# Review of a nanobody interface on a GNAT family acetyltransferase

The target was a GNAT family acetyltransferase from Actinomycetaceae, possibly a single domain of the full protein. Its binding site spanned helices, strands and loops, and mixed hydrophobic side chains with charged ones.

Target sequence: MAIKIVNEASKVVVDGMNRLLPQLSSSATSMSEEDVARFLEQPSTTLFVYTPDDDPDNILGMLTLVVFEIPTGIRAWVEDVVVAEETRGQGAGRQLVDASVEYAHKIGAKTVDLTSRPTREAANRLYRRTGFEQRETNVYRYNC

Starting nanobody (VHH) sequence: EVQLVESGGGLVQAGGSLRLSCVASGINIGNRIMAWYRQPPGNERDWVATILHGAQSYADSVKGRFTVSRDNAKNTLYLQMNSLEPEDTATYYCWDAKYDIWGQGTLVTVSS

Folding the sequences together gives this model.
């Protein structure tokens, strides 16, 4: 199994993302190749994908890492982690998370953050095993 | 084909200055996340500095002495190194984060 950073839109990438997006949100709409290209061109976002070694066109998982600067340093956030249902339990999530953390470290980010619902027990076990610690802090949302 | 080529290394006395250059071809460095690393003799590559859009971050060992910058018109990343110390002796590498590509490196030797 291989983790790759995707830098260019292609039919393979667009199709793979569109297969996975519904698992993230029931209201997700398909992305066009133009939408994917615009997403990938953002300097602050990095798309990681999980593919079989013998079928690199078969995207079975993805993770978006958001990297940005603030006065206190470079910050990184994991967003939109999803693994194809047929591939779950095979370590794809761990490999995606490990690759994103390694990348964040290589760019000099001081921390990598994420949020996860308390009811996502398997995901929360994964995050703890990969070295994340639960913070004692509040997360607030403003609906616009 | 994406290529990064470092230059500007050399021998310098402690307390001196050097400016390293990393010329990119095959990509526009624009606002890309890029970094400088260094590999002291017999050691692993250590992170030195990252430029992200217009902001910079530095390893503690070089803060206040080194400055990373870029010139988009020349498609070139720079590392200005001031107040050099013998411990700064290393091969310096330019790195593009999203493509995960490295230059060949340029040697900096700081004599006491």
């Amino acid at each position: 199994m291989a983790i790759k950073i995707v830098n260019e839109a292609s039919k393979v990438v667009v199709d793979g993302m569109n297969r996975l997006l519904p698992q993230l949100s029931s209201s997700a709409t398909s992305m066009s190749e133009e939408d994917v290209a615009r997403f990938l061109e953002q300097p602050s976002t990095t798309l990681f994908v999980y593919t079989p070694d013998d079928d690199p066109d078969n995207i079975l998982g993805m993770l978006t890492l958001v990297v940005f600067e603030i006065p206190t340093g470079i910050r990184a956030w994991v967003e939109d982690v999803v693994v194809a249902e047929e591939t779950r339990g095979q370590g794809a999530g761990r490999q995606l998370v490990d690759a994103s953390v390694e990348y964040a470290h290589k760019i000099g980010a001081k921390t990598v953050d994420l949020t996860s619902r308390p009811t996502r027990e398997a995901a929360n076990r994964l995050y703890r095993r990969t070295g994340f610690e639960q913070r004692e802090t509040n997360v607030y949302r403003y609906n616009c | 084909e994406v290529q990064l080529v470092e230059s500007g290394g050399g021998l310098v006395q402690a307390g001196g200055s050097l400016r390293l250059s990393c010329v990119a071809s095959g990509i526009n460095i624009g606002n890309r996340i890029m970094a400088w690393y260094r590999q002291p003799p017999g050691n692993e590559r250590d992170w030195v500095a990252t430029i992200l859009h217009g902001a910079q971050s530095y390893a503690d060992s070089v803060k206040g002495r080194f400055t990373v910058s870029r010139d988009n018109a020349k498609n070139t990343l720079y590392l200005q190194m001031n107040s050099l110390e013998p411990e700064d002796t290393a091969t310096y590498y330019c790195w593009d984060a999203k493509y995960d590509i490295w230059g060949q490196g340029t040697l900096v030797t700081v004599s006491s």

All structures and binding outcomes described here were computed, and none was measured. Numbering runs sequentially along each chain and follows no antibody scheme. Target residues are always identified as such, and all others belong to the binder.

In the starting model, CDR1 lay against the target's Pro43, Val67 and Ile107, while CDR2 covered the target's strand residues Val67 to Glu69 and Ile74. CDR3 reached from target Tyr103, Lys106 and Ile107 across to target Asn7 and Thr45. Framework residues Tyr37 and Trp47 met target Lys106 and Gly108, respectively. Each design was made from, and compared with, the best one so far, called the incumbent.

1. Glutamate in place of Thr50, in CDR2, ranked far lower, and the starting sequence remained the incumbent. The threonine had rested against target Ile74 and Ile107 and hydrogen-bonded to the latter's backbone. The variant could not be placed reliably on the target. A longer, charged side chain was probably hard to accommodate between these isoleucines.

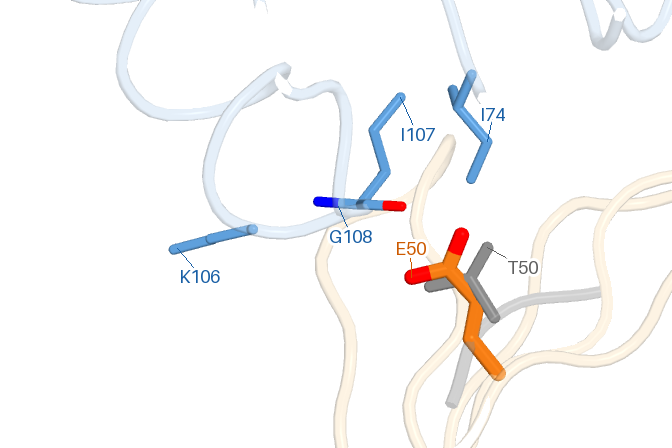
Glutamate (orange) in place of binder Thr50 (gray), with target Ile74, Lys106, Ile107 and Gly108 in blue. Each close-up shows one of several predicted models, with close polar atoms joined by dashes; the description keeps to bonds found in a majority of the models.

2. Proline in place of Ala55 in CDR2, together with histidine in place of Lys98 in CDR3, decreased predicted affinity. Lys98 had hydrogen-bonded to the backbone of target Leu40, Gln42 and Thr45, whereas histidine bonded to target Thr46 and Tyr103. Proline only grazed target Glu69, where alanine had packed, and Leu52 shifted from that residue to target Ile74. Either replacement could have caused the decline.

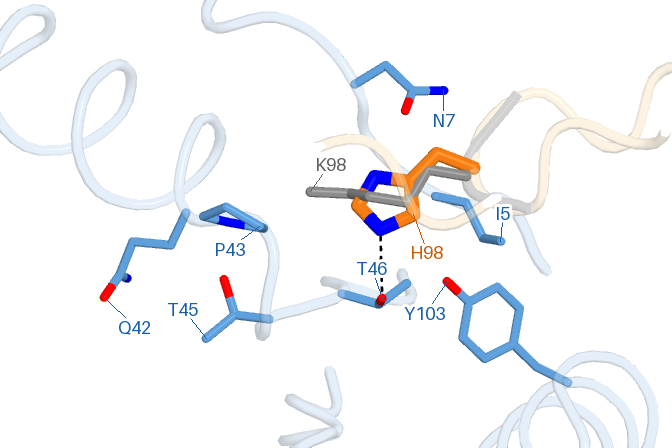
Histidine in place of binder Lys98, with target residues including Asn7, Gln42, Thr45, Thr46 and Tyr103.

3. With threonine in place of Lys98, the design was a far poorer predicted binder. No dependable complex emerged, so its contacts were unknown. Lysine carries a charged hydrogen-bond donor on a long, flexible chain, which suits backbone carbonyls. Threonine was presumably too short to reach those of target Leu40, Gln42 and Thr45.

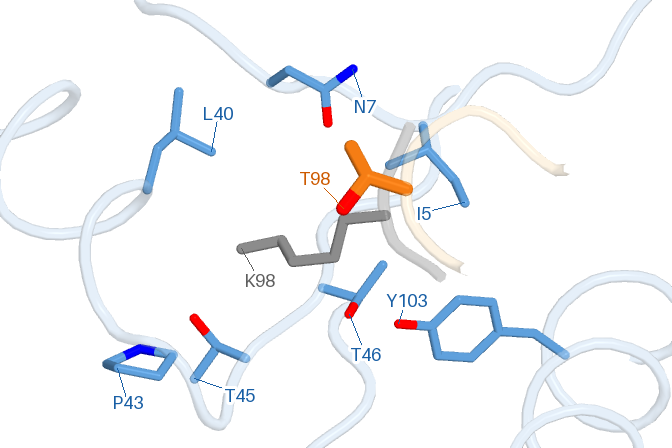
Threonine in place of binder Lys98, near target Asn7, Leu40, Pro43, Thr45, Thr46 and Tyr103.

4. Leucine in place of Ile33, in CDR1, had a strongly negative predicted effect. Isoleucine had made hydrophobic contact with target Val67 and Ile107, and with leucine the binding arrangement became uncertain. Because these side chains have the same size but branch differently, the result suggested that shape mattered here as well as hydrophobicity.

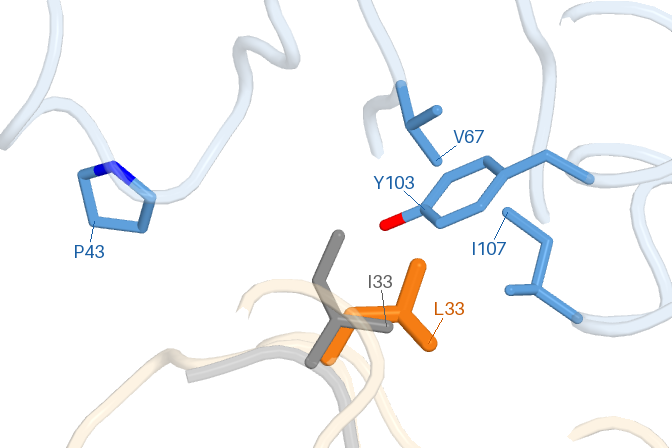
Leucine in place of binder Ile33, with target Pro43, Val67, Tyr103 and Ile107.

5. When aspartate was put in place of Trp95 in CDR3, predicted affinity decreased sharply. The tryptophan had lain against target Lys106 and Ile107, and the variant yielded no trustworthy structure of the complex. Although aspartate could in principle pair with a lysine, it probably could not make up for the loss of a broad aromatic surface.

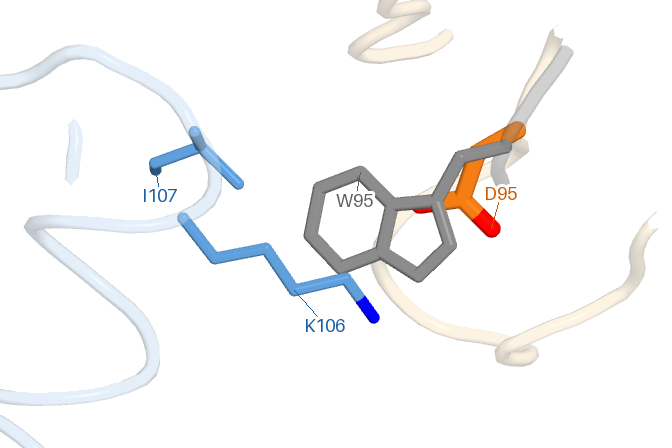
Aspartate in place of binder Trp95, beside target Lys106 and Ile107.

6. Asparagine in place of His53, in CDR2, ranked higher and became the incumbent. Histidine had packed against target Pro43, which asparagine hardly reached, and Leu52 lost its contact with target Glu69. These losses did not explain the gain, though a smaller polar residue may have suited the loop better.

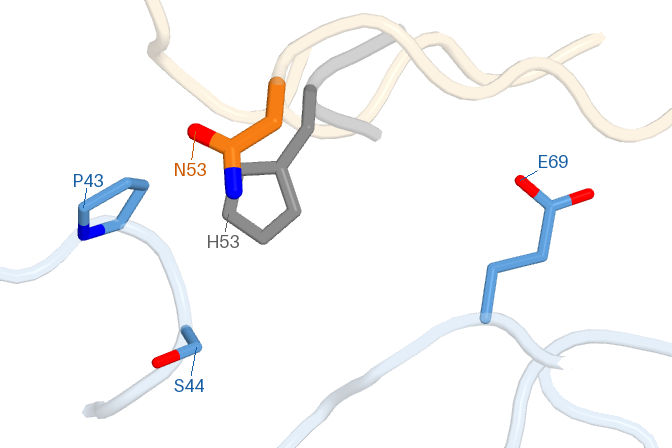
Asparagine in place of binder His53, with target Pro43, Ser44 and Glu69.

7. Tryptophan in place of Thr50 and tyrosine in place of Trp95 together made a much poorer predicted binder. Thr50 had touched target Ile74 and bonded to the backbone of target Ile107, while Trp95 had covered target Lys106 and Ile107. The new complex was too uncertain to interpret. Crowding at position 50 and reduced aromatic surface at position 95 were both plausible causes.

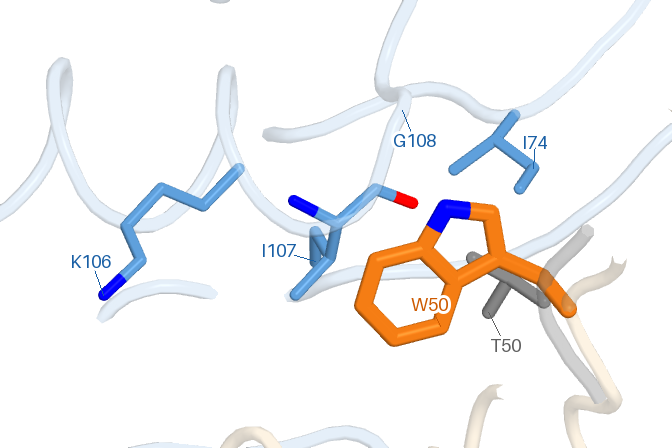
Tryptophan in place of binder Thr50, with target Ile74, Lys106, Ile107 and Gly108.

8. For aspartate in place of Asn31 in CDR1, combined with lysine in place of Ala55, the predicted effect was negative. Position 31 still met target Pro43, position 55 still met target Glu69, and Ala97 gained contact with target Ile107. The new lysine formed no salt bridge despite its acidic neighbour. The contacts offered no clear reason for the decline, and neither new charge could be singled out.

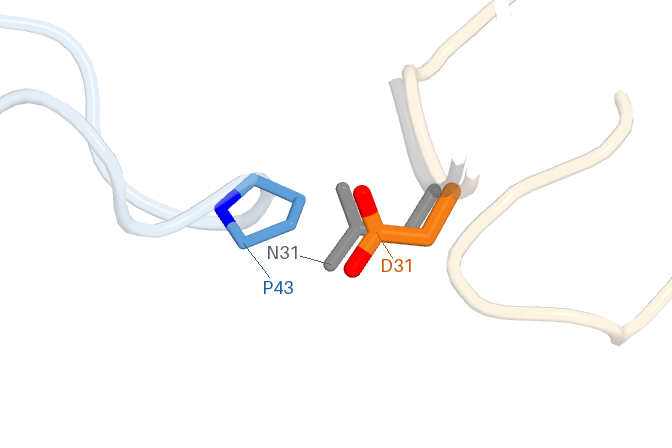
Aspartate in place of binder Asn31, beside target Pro43.

9. Phenylalanine in place of Leu52, in CDR2, left predicted affinity about the same, and leucine was retained. The ring kept leucine's contacts with target Val67 and Phe68 and extended to target Pro43 and Ser44. Meanwhile, the backbone of Gln56 lost a hydrogen bond to target Glu69. There appeared to be room for a larger hydrophobic group, with the added packing perhaps offset by the lost bond.

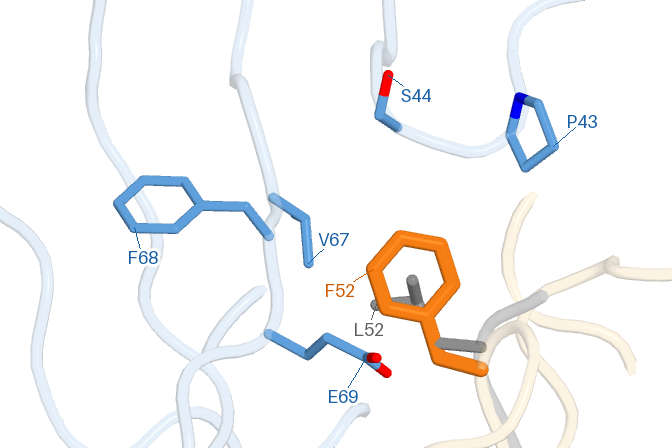
Phenylalanine in place of binder Leu52, with target Pro43, Ser44, Val67, Phe68 and Glu69.

10. The design with serine in place of Asp100, in CDR3, ranked lower. Aspartate had formed a salt bridge with target Lys106, whereas serine made no lasting contact with the target. The backbone bond from Gln56 to target Glu69 also disappeared. Removing a negative charge beside the target's lysine was the most direct explanation, although the other loss may have contributed.

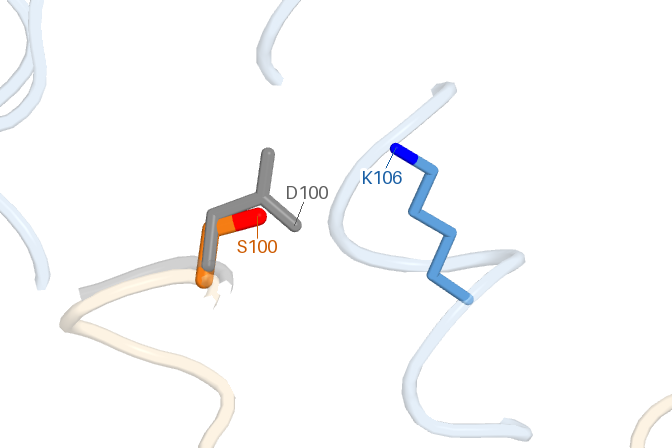
Serine in place of binder Asp100, beside target Lys106.

11. Isoleucine in place of Asn53 and glycine in place of Ser57, both in CDR2, greatly decreased predicted affinity. Isoleucine restored packing against target Pro43. Serine had sat against target Ile74, but glycine only brushed that residue and target Glu69. Lost packing, a looser backbone or an ill-suited hydrophobic residue at position 53 could each have played a part.

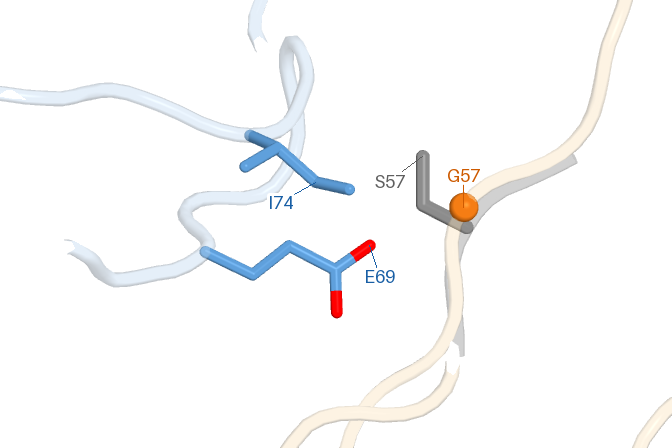
Glycine in place of binder Ser57, with target Glu69 and Ile74.

12. Glycine in place of Gln56, in CDR2, had a positive predicted effect and was carried forward alongside Asn53. The hydrogen bond to target Glu69 survived, since it came from the binder's backbone. Ala55 loosened its contact with that glutamate, and Lys98 lost its bond to target Leu40. No new contact accounted for the gain, but glycine may have let the loop hold its shape with less strain.

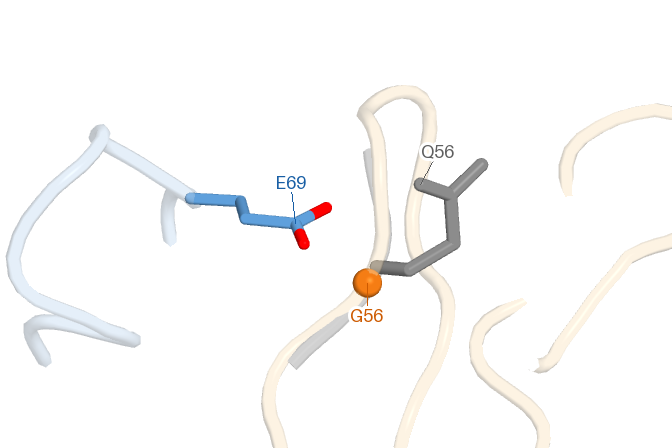
Glycine in place of binder Gln56, beside target Glu69.

13. With leucine in place of Ile29, in CDR1, the ranking was essentially unchanged and the incumbent stayed. Neither side chain made persistent contact with the target. The same exchange had been very costly at position 33, which suggested that branching mattered more where the side chain had to fit the target's surface.

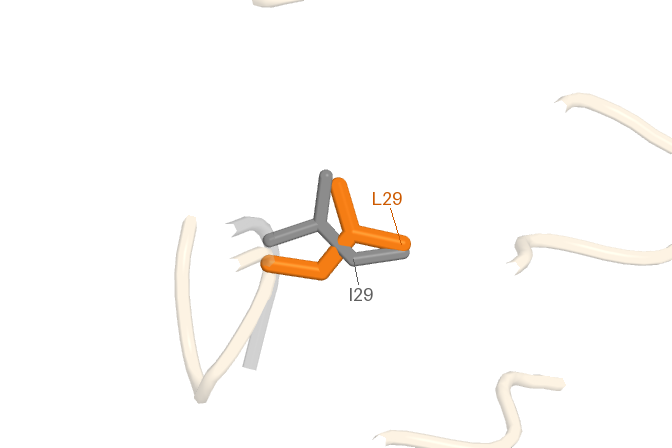
Leucine in place of binder Ile29, with no target residue near enough to be drawn.

14. Histidine in place of Lys98, this time alone, ranked far lower. It preserved the bonds to target Asn7 and the backbone of target Thr45, and hydrogen-bonded to target Thr46 where lysine had packed. Ile33 also gained contact with target Val67, but the bond to the backbone of target Gln42 was lost. Taken with the threonine result, this pointed to a need for lysine's reach and positive charge, which a shorter, mostly neutral ring could not supply.

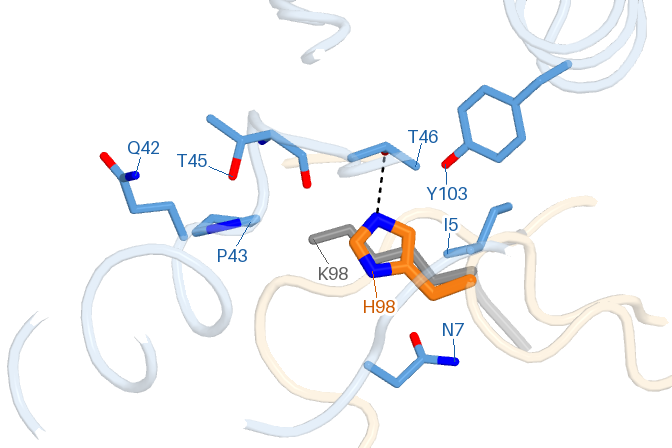
Histidine in place of binder Lys98, with target Ile5, Asn7, Gln42, Pro43, Thr45, Thr46 and Tyr103.

15. Asparagine in place of Gly56, paired with isoleucine in place of Ala97 in CDR3, had a large negative predicted effect. Gly56 had bonded through its backbone to target Glu69, and Ala97 had sat against target Tyr103. The variant had no reliable bound arrangement. Isoleucine may have been too bulky beside the tyrosine, but its effect could not be separated from the loss of glycine.

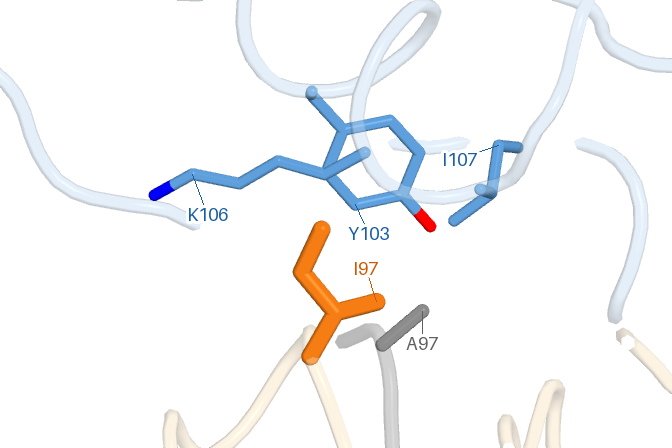
Isoleucine in place of binder Ala97, with target Tyr103, Lys106 and Ile107.

16. Threonine in place of Ala55 gave a comparable predicted binder and was not kept. Alanine had only skimmed target Glu69 in the incumbent, while threonine formed a hydrogen bond to it. Such a bond can bring little net benefit when both partners must give up bonds to water, which may have been the case here.

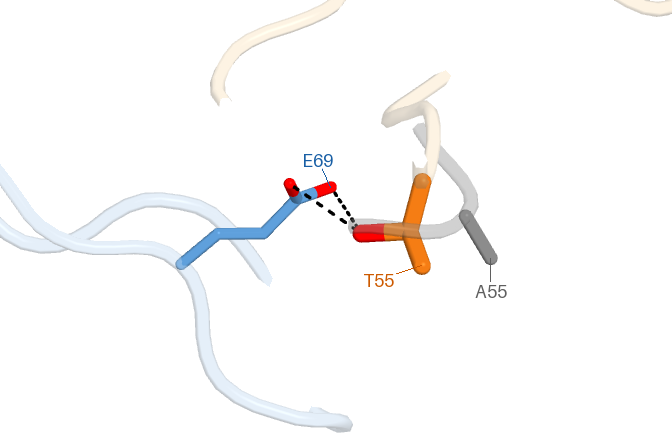
Threonine in place of binder Ala55, beside target Glu69.

17. With methionine in place of Gly56, predicted affinity decreased. The backbone bond to target Glu69 persisted, Ala55 packed against that residue again, and Lys98 recovered its bond to target Leu40. The contacts thus resembled those seen with glutamine and did not explain the decline. Both long side chains ranked below glycine, consistent with a preference arising from backbone conformation.

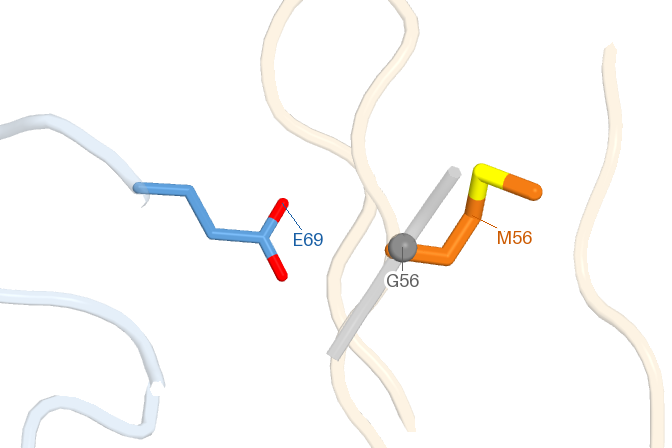
Methionine in place of binder Gly56, beside target Glu69.

18. Isoleucine in place of Met34 in CDR1, together with threonine in place of Ser57, made a better predicted binder that became the incumbent. Neither residue at position 34 steadily touched the target. Threonine kept serine's backbone bond to target Glu69 and its packing against target Ile74. Asn31 gained a hydrogen bond to the backbone of target Glu41, and Lys98 regained its bond to target Leu40. Threonine's extra methyl group may have improved the fit, or isoleucine may have steadied the loops from within, but neither was tested alone.

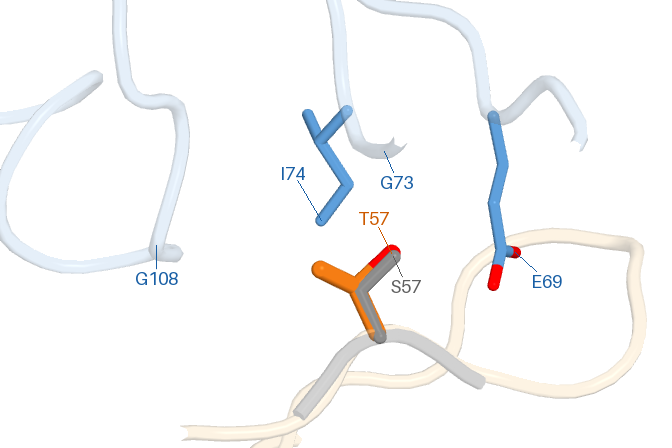
Threonine in place of binder Ser57, with target Glu69, Gly73, Ile74 and Gly108.

Design 18 was the best overall. It ranked far higher than the starting nanobody, and its interface was predicted with confidence. It carried isoleucine in place of Met34, asparagine in place of His53, glycine in place of Gln56 and threonine in place of Ser57.

Final sequence: EVQLVESGGGLVQAGGSLRLSCVASGINIGNRIIAWYRQPPGNERDWVATILNGAGTYADSVKGRFTVSRDNAKNTLYLQMNSLEPEDTATYYCWDAKYDIWGQGTLVTVSS

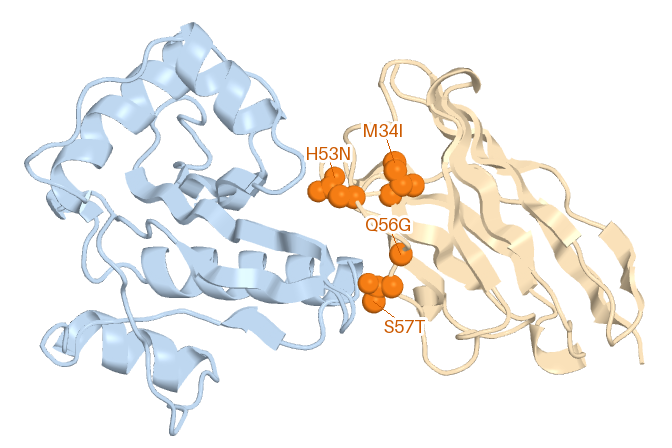
The whole final complex, with the target in pale blue, the binder in pale orange and the side chains that differ from the start as orange spheres.

The predictions favored a closely fitted surface around target Ile107 and Ile74, made of a β-branched isoleucine at binder position 33, a small hydrogen-bonding threonine at 50 and a broad tryptophan at 95. Framework Tyr37 and Trp47 flanked this patch but were never varied. Position 98 did best with a long, positive lysine reaching the backbone of target Leu40, Gln42 and Thr45. Aspartate was preferred to serine at 100, although its salt bridge to target Lys106 was not among the final model's contacts.

In CDR2, the predictions favored a loop that offered its backbone to target Glu69, as residues 52, 53, 54, 56 and 57 did in the final model. Asparagine at 53 and glycine at 56 each helped, while threonine at 57 was supported only in combination with isoleucine at 34. Position 52 accepted leucine or phenylalanine, and position 55 alanine or threonine.

The changes to avoid were glutamate at 50, altered branching at 33, a small acidic residue at 95, shorter side chains at 98 and long ones at 56. Added bulk at 50 or 97 and glycine at 57 were also suspect, though each was tried only in a pair. Extra contacts alone did not reliably increase predicted affinity, and the designs that ranked higher left the hydrophobic patch and Lys98 intact while adjusting CDR2.